Engineer: The target is a BRCT domain-containing protein from Bacillaceae, possibly just one domain of it, and the binder is a nanobody.

Target sequence: MKENHSIAGKNFVITGRLSKTRREVASEIIANGGNMMGAVTAKTDYLIIGQRFGNTKTSAAFRHGTYTITEDELYKMIEKEY

Starting nanobody: QVQLQESGGGSVQAGGSLRLSCVASGSISSILSMDWYRQAPGKQRELVAGINGDDYPFYGDFVKGRFTISRDNAKNTVYLQMDSLKPEDTAVYYCAALLRLRGGRATYYWGHGTQVTVSS

Here is the predicted structure of the unmutated complex.
Amino acid sequence: MKENHSIAGKNFVITGRLSKTRREVASEIIANGGNMMGAVTAKTDYLIIGQRFGNTKTSAAFRHGTYTITEDELYKMIEKEY
Amino acid sequence: QVQLQESGGGSVQAGGSLRLSCVASGSISSILSMDWYRQAPGKQRELVAGINGDDYPFYGDFVKGRFTISRDNAKNTVYLQMDSLKPEDTAVYYCAALLRLRGGRATYYWGHGTQVTVSS
């Protein structure tokens, strides 16, 4: 199976509620070679922003310069091939 | 560019109430949340409250139910209702907007602040 270059080796954090469950989203990211993190750090590549998010992860994303993406943007990245 | 204008600050006796307002103008479509921070002399700026685009509020730990944040989306205005004020609430209160820039990075834009003074 060819790697998904948009996802493989990238570190993801989720904040807020998504349309799919966190387990489903995490499974799709992991299946494409990505990694899930519980907190935003300097090593985090993307913060996925859902609904009803609080301040903790978004303020960390600001401090670390972390890119933010929406659920739709994530699924566009997953749909892309090599 | 976003501009933020705070209002509603002033002096009040302990136990009193104030209502702060923050009006956002400019390129406001990318605002993720509108927040209130405060800074007392000699202390670090700290989160008081915030409200995101789906009207979900969040509060700093010290608030303990005394403050309520709300938003009027039609007026691009966020309100902070402050009740049961204490002398330790004395600070400059800053409105802040967290924006998602075109490249995906998030950044804060800050208002000039409004003074709140609570006397015993």
């Amino acid at each position: 199976m060819k790697e998904n270059h948009s996802i493989a080796g990238k570190n993801f954090v989720i904040t807020g509620r998504l349309s799919k469950t966190r387990r489903e989203v995490a499974s799709e990211i992991i299946a494409n070679g990505g990694n899930m993190m519980g907190a935003v750090t300097a090593k985090t590549d993307y913060l996925i922003i859902g609904q009803r998010f609080g301040n903790t992860k978004t303020s960390a994303a600001f401090r670390h310069g972390t890119y933010t993406i929406t659920e739709d943007e994530l699924y566009k990245m997953i749909e892309k091939e090599y | 560019q976003v501009q933020l204008q705070e209002s509603g600050g002033g002096s009040v006796q302990a136990g009193g109430s104030l209502r702060l307002s923050c009006v956002a103008s400019g390129s406001i479509s990318s605002i993720l949340s509108m927040d209130w921070y405060r800074q007392a002399p000699g202390k670090q700026r700290e989160l008081v409250a915030g409200i995101n685009g789906d009207d979900y509020p969040f509060y700093g730990d010290f608030v303990k139910g005394r403050f309520t944040i709300s938003r009027d989306n039609a007026k691009n205005t966020v309100y902070l209702q402050m009740d049961s004020l204490k002398p330790e609430d004395t600070a400059v209160y800053y409105c802040a907007a967290l924006l998602r820039l075109r490249g995906g990075r998030a950044t804060y834009y800050w208002g000039h602040g409004t003074q709140v003074t609570v006397s015993s």

Where is the site?

Analyst: It spans target I49 on a strand, the Q51 to G54 and G65 to T70 loops, and helical N55, T58, S59, A61, F62 and E73. Numbering is sequential along each chain, with no antibody scheme. All structures and binding effects here are computed, not measured.

Engineer: Swaps are always in the nanobody, each mutant built on and compared with the best design so far. Would one expect D54T with L98N to bind less well than the start?

Analyst: Yes, weaker binding is predicted. In CDR2, D54 originally touches target R52 and hydrogen-bonds to its backbone, while L98 in CDR3 rests on target T58. The mutant has no reliable pose, so its contacts are unknown, and either swap could be responsible.

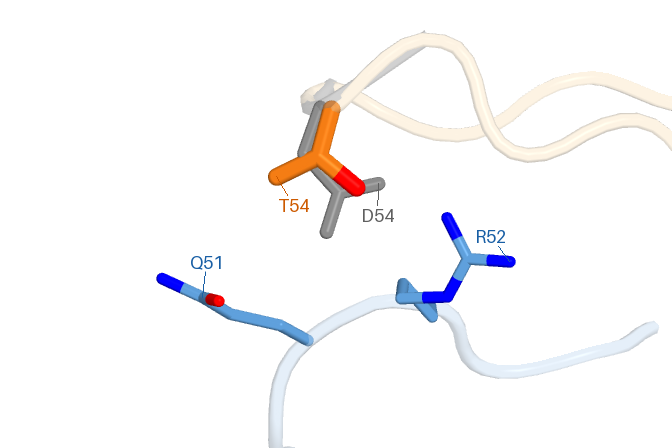
D54T overlaid on the earlier pose near target Q51 and R52, with the old side chain gray, the new one orange and target residues blue. Each close-up shows one of several predicted models, with close polar atoms joined by dashes; only those that persist from model to model count as bonds in the text.

Engineer: Would Y56N with R100N bind better or worse?

Analyst: Worse, by prediction, with no dependable pose. Y56 in CDR2 lies against target R52 and F53. R100 in CDR3 hydrogen-bonds to target T68 and forms a salt bridge with E73. Asparagine offers neither a ring nor a charge, though the two losses cannot be separated.

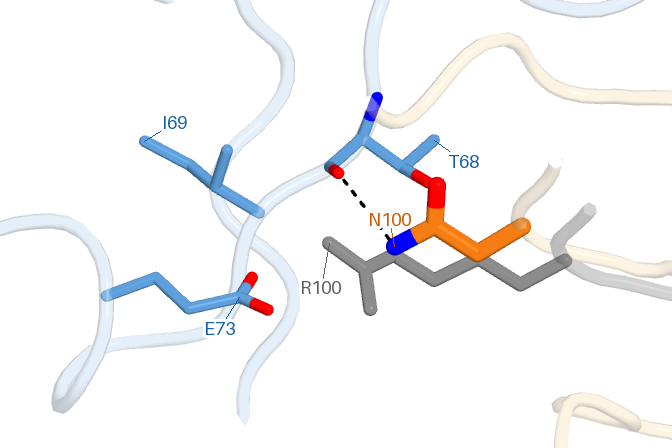
R100N beside target T68, I69 and E73.

Engineer: Does G103A with R105G reduce affinity?

Analyst: Yes, predicted affinity drops, and the placement is uncertain. Within CDR3, G103 only grazes target Y67, whereas R105 packs against target G65 and Y67. Removing that side chain could cost packing, and moving a glycine could reshape the loop.

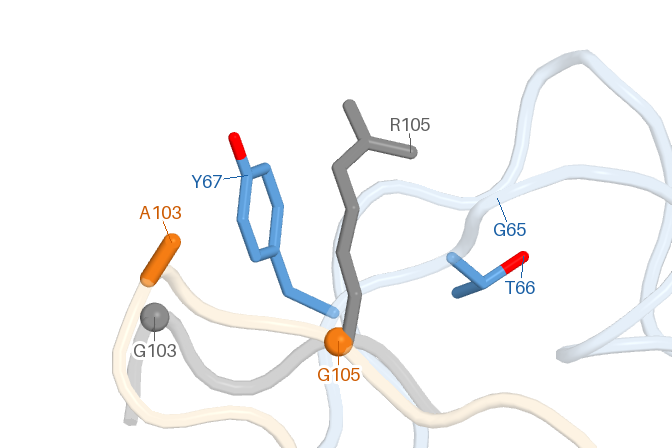
R105G and G103A overlaid on the earlier pose near target G65, T66 and Y67.

Engineer: Suppose we introduce N52D. What happens to binding?

Analyst: Predicted binding decreases. N52 in CDR2 contacts target F53 and hydrogen-bonds to its backbone. No trustworthy pose emerges, but aspartate is nearly the same shape, so a negative charge beside that aromatic residue is a plausible problem.

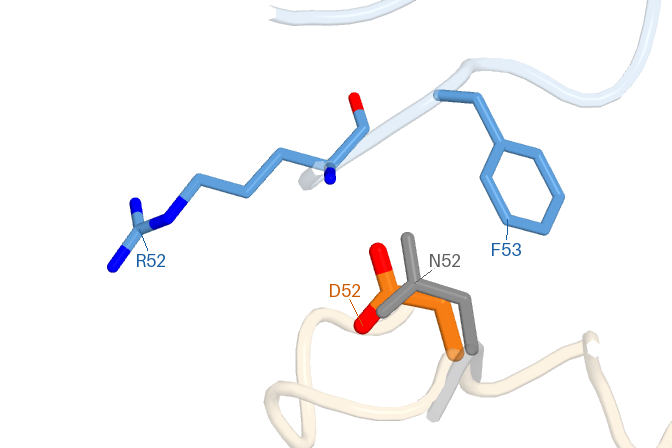
N52D beside target R52 and F53.

Engineer: Is L98I with R105Y expected to bind less well?

Analyst: Yes, weaker binding is predicted. Isoleucine moves the branch point of the side chain facing target T58, and tyrosine replaces a flexible, charged arginine against target G65 and Y67. Without a settled pose, neither can be singled out.

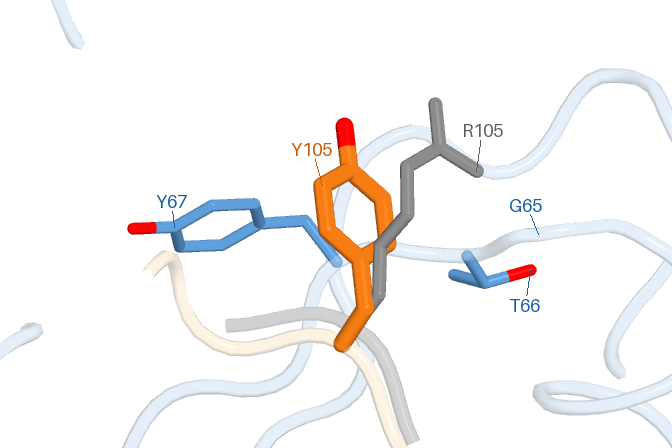
R105Y beside target G65, T66 and Y67.

Engineer: Is Y108N better or worse?

Analyst: It is predicted to be worse, with its position unresolved. Y108 in CDR3 hydrogen-bonds to target N55 and leans on F62. Asparagine can form hydrogen bonds too, but probably lacks the reach and surface to replace the ring.

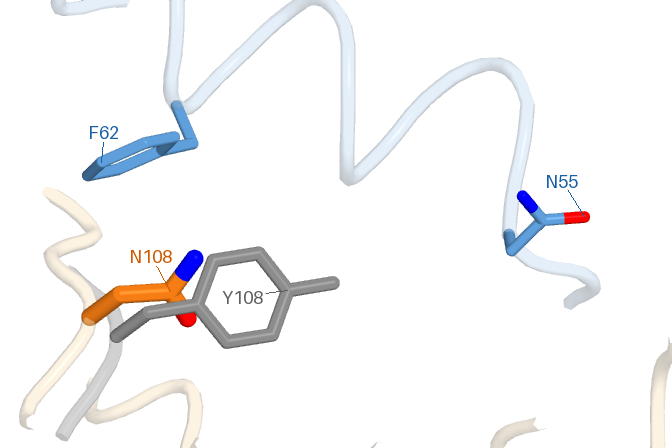
Y108N beside target N55 and F62.

Engineer: Does D54N with Y56S lower affinity?

Analyst: Yes, computed affinity falls, and there is no convincing pose. The pair removes a negative charge near target R52 and the ring covering target R52 and F53. Either could matter.

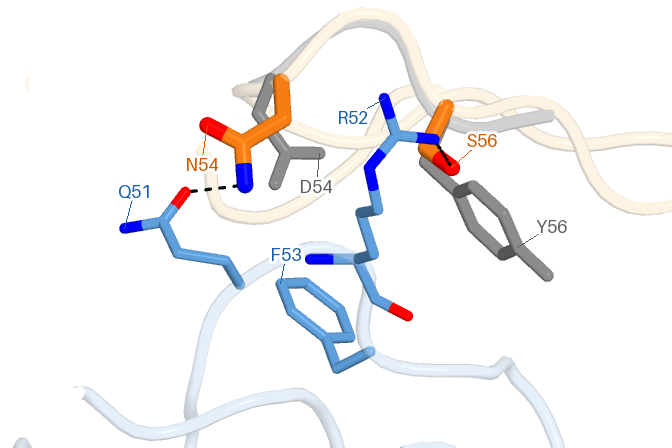
D54N and Y56S beside target Q51, R52 and F53.

Engineer: What happens with L98Q?

Analyst: Modelled binding decreases, without a reliable pose. This isolates the leucine on target T58. Threonine has a methyl group to pack against, and a polar amide is probably a poorer partner for it.

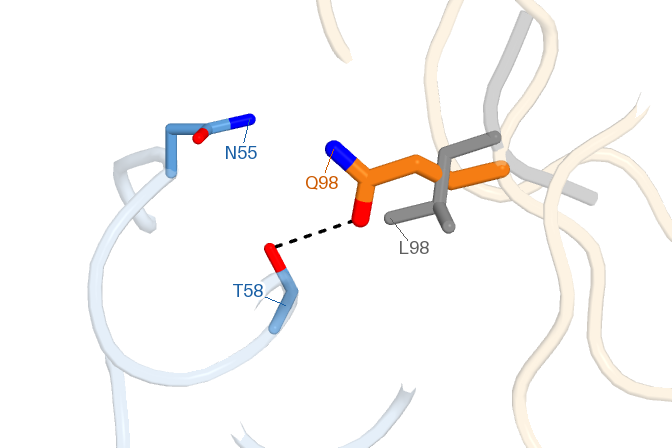
L98Q beside target N55 and T58.

Engineer: Would one expect L32R with Y56G to bind less well?

Analyst: Yes, weaker binding is predicted, and the pose is uncertain. L32 in CDR1 brushes target I49 and F53, so arginine brings charge to a hydrophobic patch. Glycine also strips away the ring on target R52 and F53, leaving the cause ambiguous.

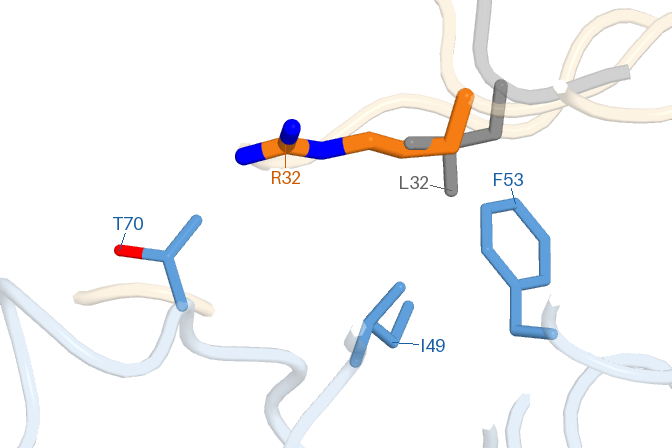
L32R beside target I49, F53 and T70.

Engineer: Would F58Y bind better or worse?

Analyst: Better, the prediction says, so it is carried forward. This CDR2 ring packs against target G54 and N55 both before and after. The added hydroxyl makes no evident hydrogen bond, but nanobody D35 gains one to target N55, so the benefit may be indirect.

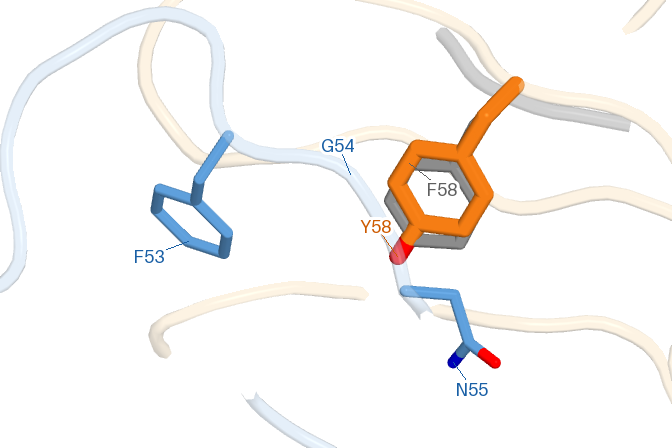
F58Y beside target F53, G54 and N55.

Engineer: Does G104R with A106L reduce affinity?

Analyst: No, it raises predicted affinity greatly, and both swaps stay. In CDR3, R104 keeps the glycine's backbone hydrogen bonds to target T68 and adds a salt bridge with E73. Where A106 merely skims target F62 and T68, leucine packs against both and T58, apparently filling spare room. Either swap or both may drive the gain.

Elsewhere, nanobody S33 gains contact with target F53, while D35 and Y108 lose their hydrogen bonds to target N55, and T107 eases off target F62.

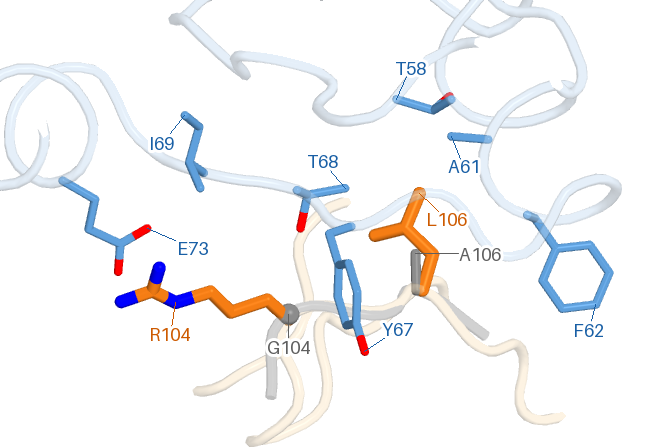
G104R and A106L among target T58, F62, T68 and E73.

Engineer: Suppose we introduce Y56S with R105F. What happens?

Analyst: Predicted binding decreases. S56 hydrogen-bonds to target R52 but loses the tyrosine's contact with F53. F105 keeps target G65 and Y67 and adds T66, while nanobody D54 slips off target Q51. The new contacts seemingly fail to repay the lost ring or charge.

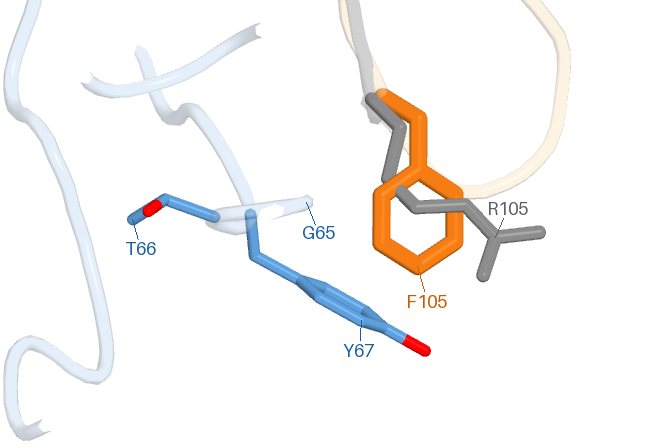
R105F beside target G65, T66 and Y67.

Engineer: Would one expect R100L to bind less well?

Analyst: No, comparable binding is predicted, and R100 stays. Leucine still touches target T68 but gives up the hydrogen bonds there and the salt bridge to E73. Nanobody D54 also loses its hydrogen bond to target R52, while nanobody N52 gains contact there. Perhaps R104, also near target E73, makes the charge at 100 dispensable.

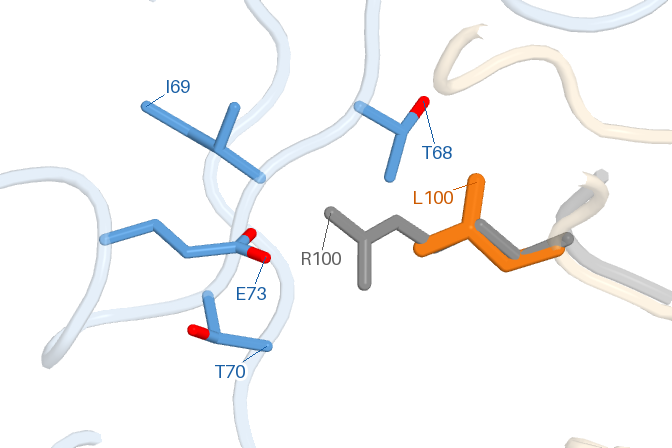
R100L beside target T68, I69, T70 and E73.

Engineer: Would D54N with Y56W be better or worse?

Analyst: Neither; it is predicted to be about the same, and is not kept. N54 retains contact with target Q51 and the hydrogen bond to the R52 backbone, suggesting charge is optional here. W56 rests on target R52 but loses F53.

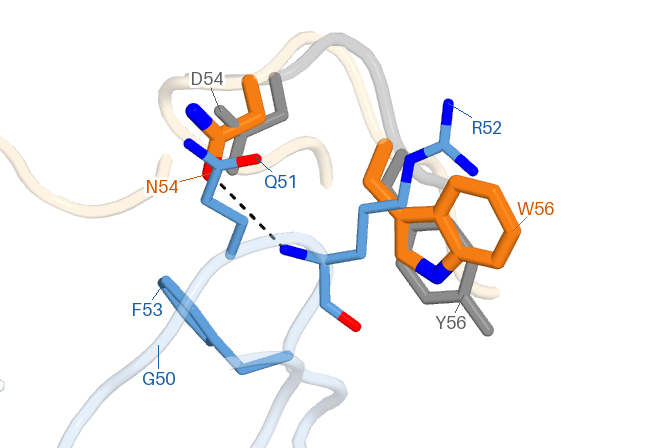
D54N and Y56W beside target Q51, R52 and F53.

Engineer: Does Y56L reduce affinity?

Analyst: Yes, predicted affinity falls sharply. Leucine keeps target R52 and loses F53. Other contacts go too: nanobody S33 with target F53, L98 with target T58, and the hydrogen bond from framework Y37 to target N55. The tryptophan mutant also loses F53 contact at 56 yet holds level, so the likelier need is a flat aromatic face against the target's arginine.

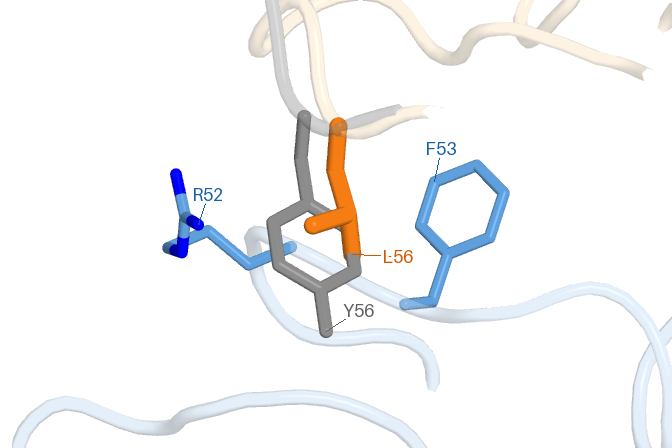
Y56L beside target R52 and F53.

Engineer: What happens to binding with N52Y and T107W?

Analyst: It decreases steeply in the prediction, with no credible pose. N52 sits close against target F53, and T107 in CDR3 now only skims target F62. A bulky ring at either position might crowd the interface.

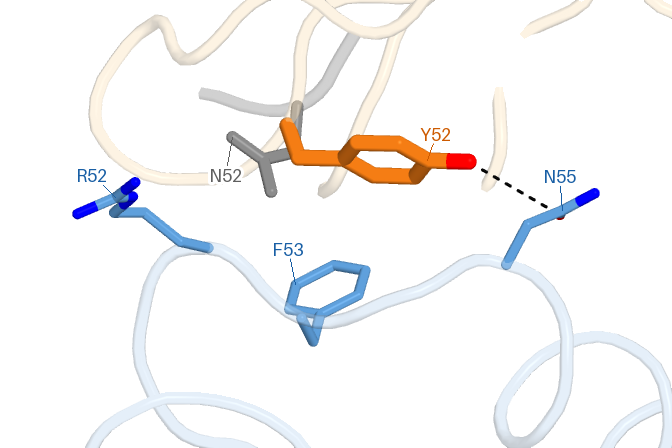
N52Y beside target R52, F53 and N55.

Engineer: Would one expect N52T with G103S to bind less well?

Analyst: No, better binding is expected, and both are carried forward. T52 keeps the packing on target F53 without asparagine's hydrogen bond, and nanobody L32 now packs there too. S103, like the glycine, only grazes target Y67. Snugger packing around target F53 is a plausible reason, although neither swap is isolated.

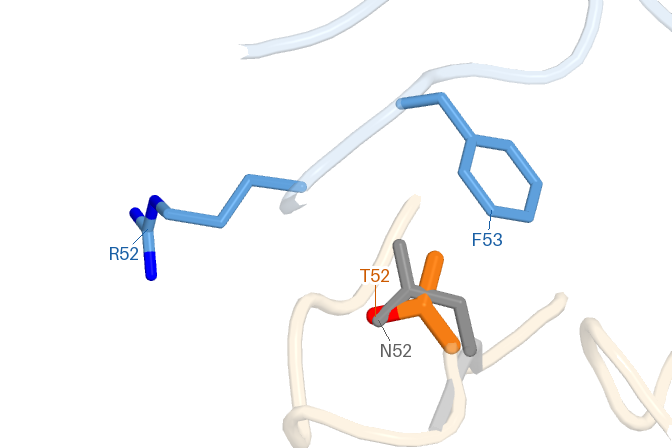
N52T beside target R52 and F53.

Engineer: Would Y58I bind better or worse?

Analyst: Far worse, by prediction. Isoleucine still touches target G54 and N55, but nanobody Y56 loses target F53. That alone hardly explains so large a drop. A flat ring may lie better against the exposed backbone at the target's glycine, and may brace Y56.

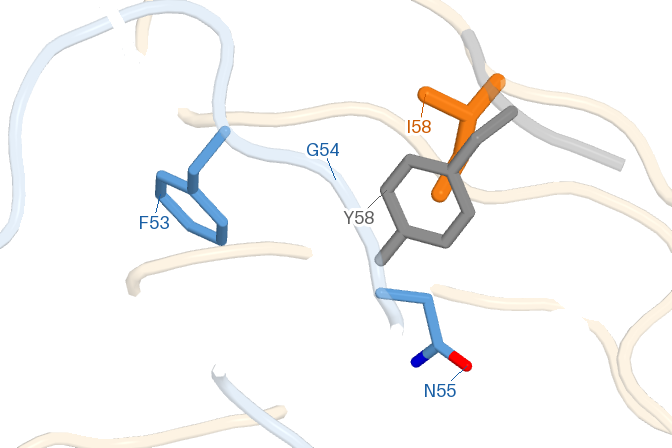
Y58I beside target F53, G54 and N55.

Engineer: Which design comes out best overall?

Analyst: The one carrying N52T, F58Y, G103S, G104R and A106L. It is predicted to bind far better than the start, with a confidently modelled interface.

Final sequence: QVQLQESGGGSVQAGGSLRLSCVASGSISSILSMDWYRQAPGKQRELVAGITGDDYPYYGDFVKGRFTISRDNAKNTVYLQMDSLKPEDTAVYYCAALLRLRSRRLTYYWGHGTQVTVSS

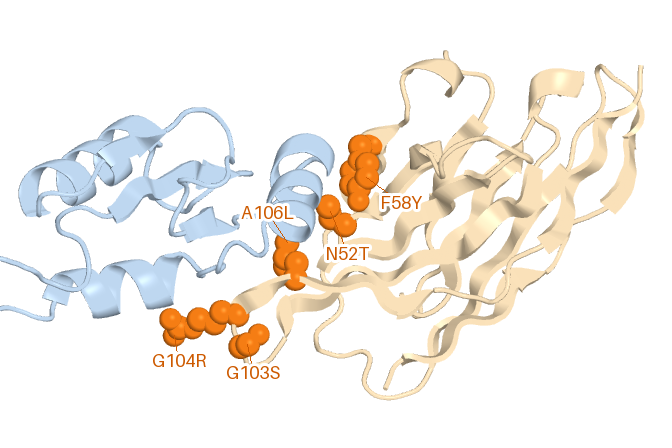
The final complex, with the target pale blue, the nanobody pale orange and side chains that differ from the start as orange spheres.

Engineer: So what does this target want from a binder?

Analyst: Along target Q51 to N55, the predictions favor aromatic rings at nanobody 56 and 58, ideally tyrosine at 58. They favor a small neutral residue at 52, joining L32 and S33 around target F53, and a hydrogen-bonding aspartate or asparagine at 54. Framework Y37 and L47 meet target N55.

On target T58 and F62, they favor leucines at nanobody 98 and 106 and tyrosine at 108. Along target G65 to I69, they favor arginines at 104 and 105, with the backbone of 104 bonded to target T68. The support for 104, 105 and 106 comes from paired swaps, and in the final model the salt bridge to target E73 comes from R100 rather than R104. Even so, 100 tolerates leucine in a design containing R104.

The predictions argue against aliphatic replacements for the rings at 56 and 58, aspartate at 52, glutamine at 98 and asparagine at 108. Less certainly, they discourage small residues at 56 and bulky rings at 52 or 107.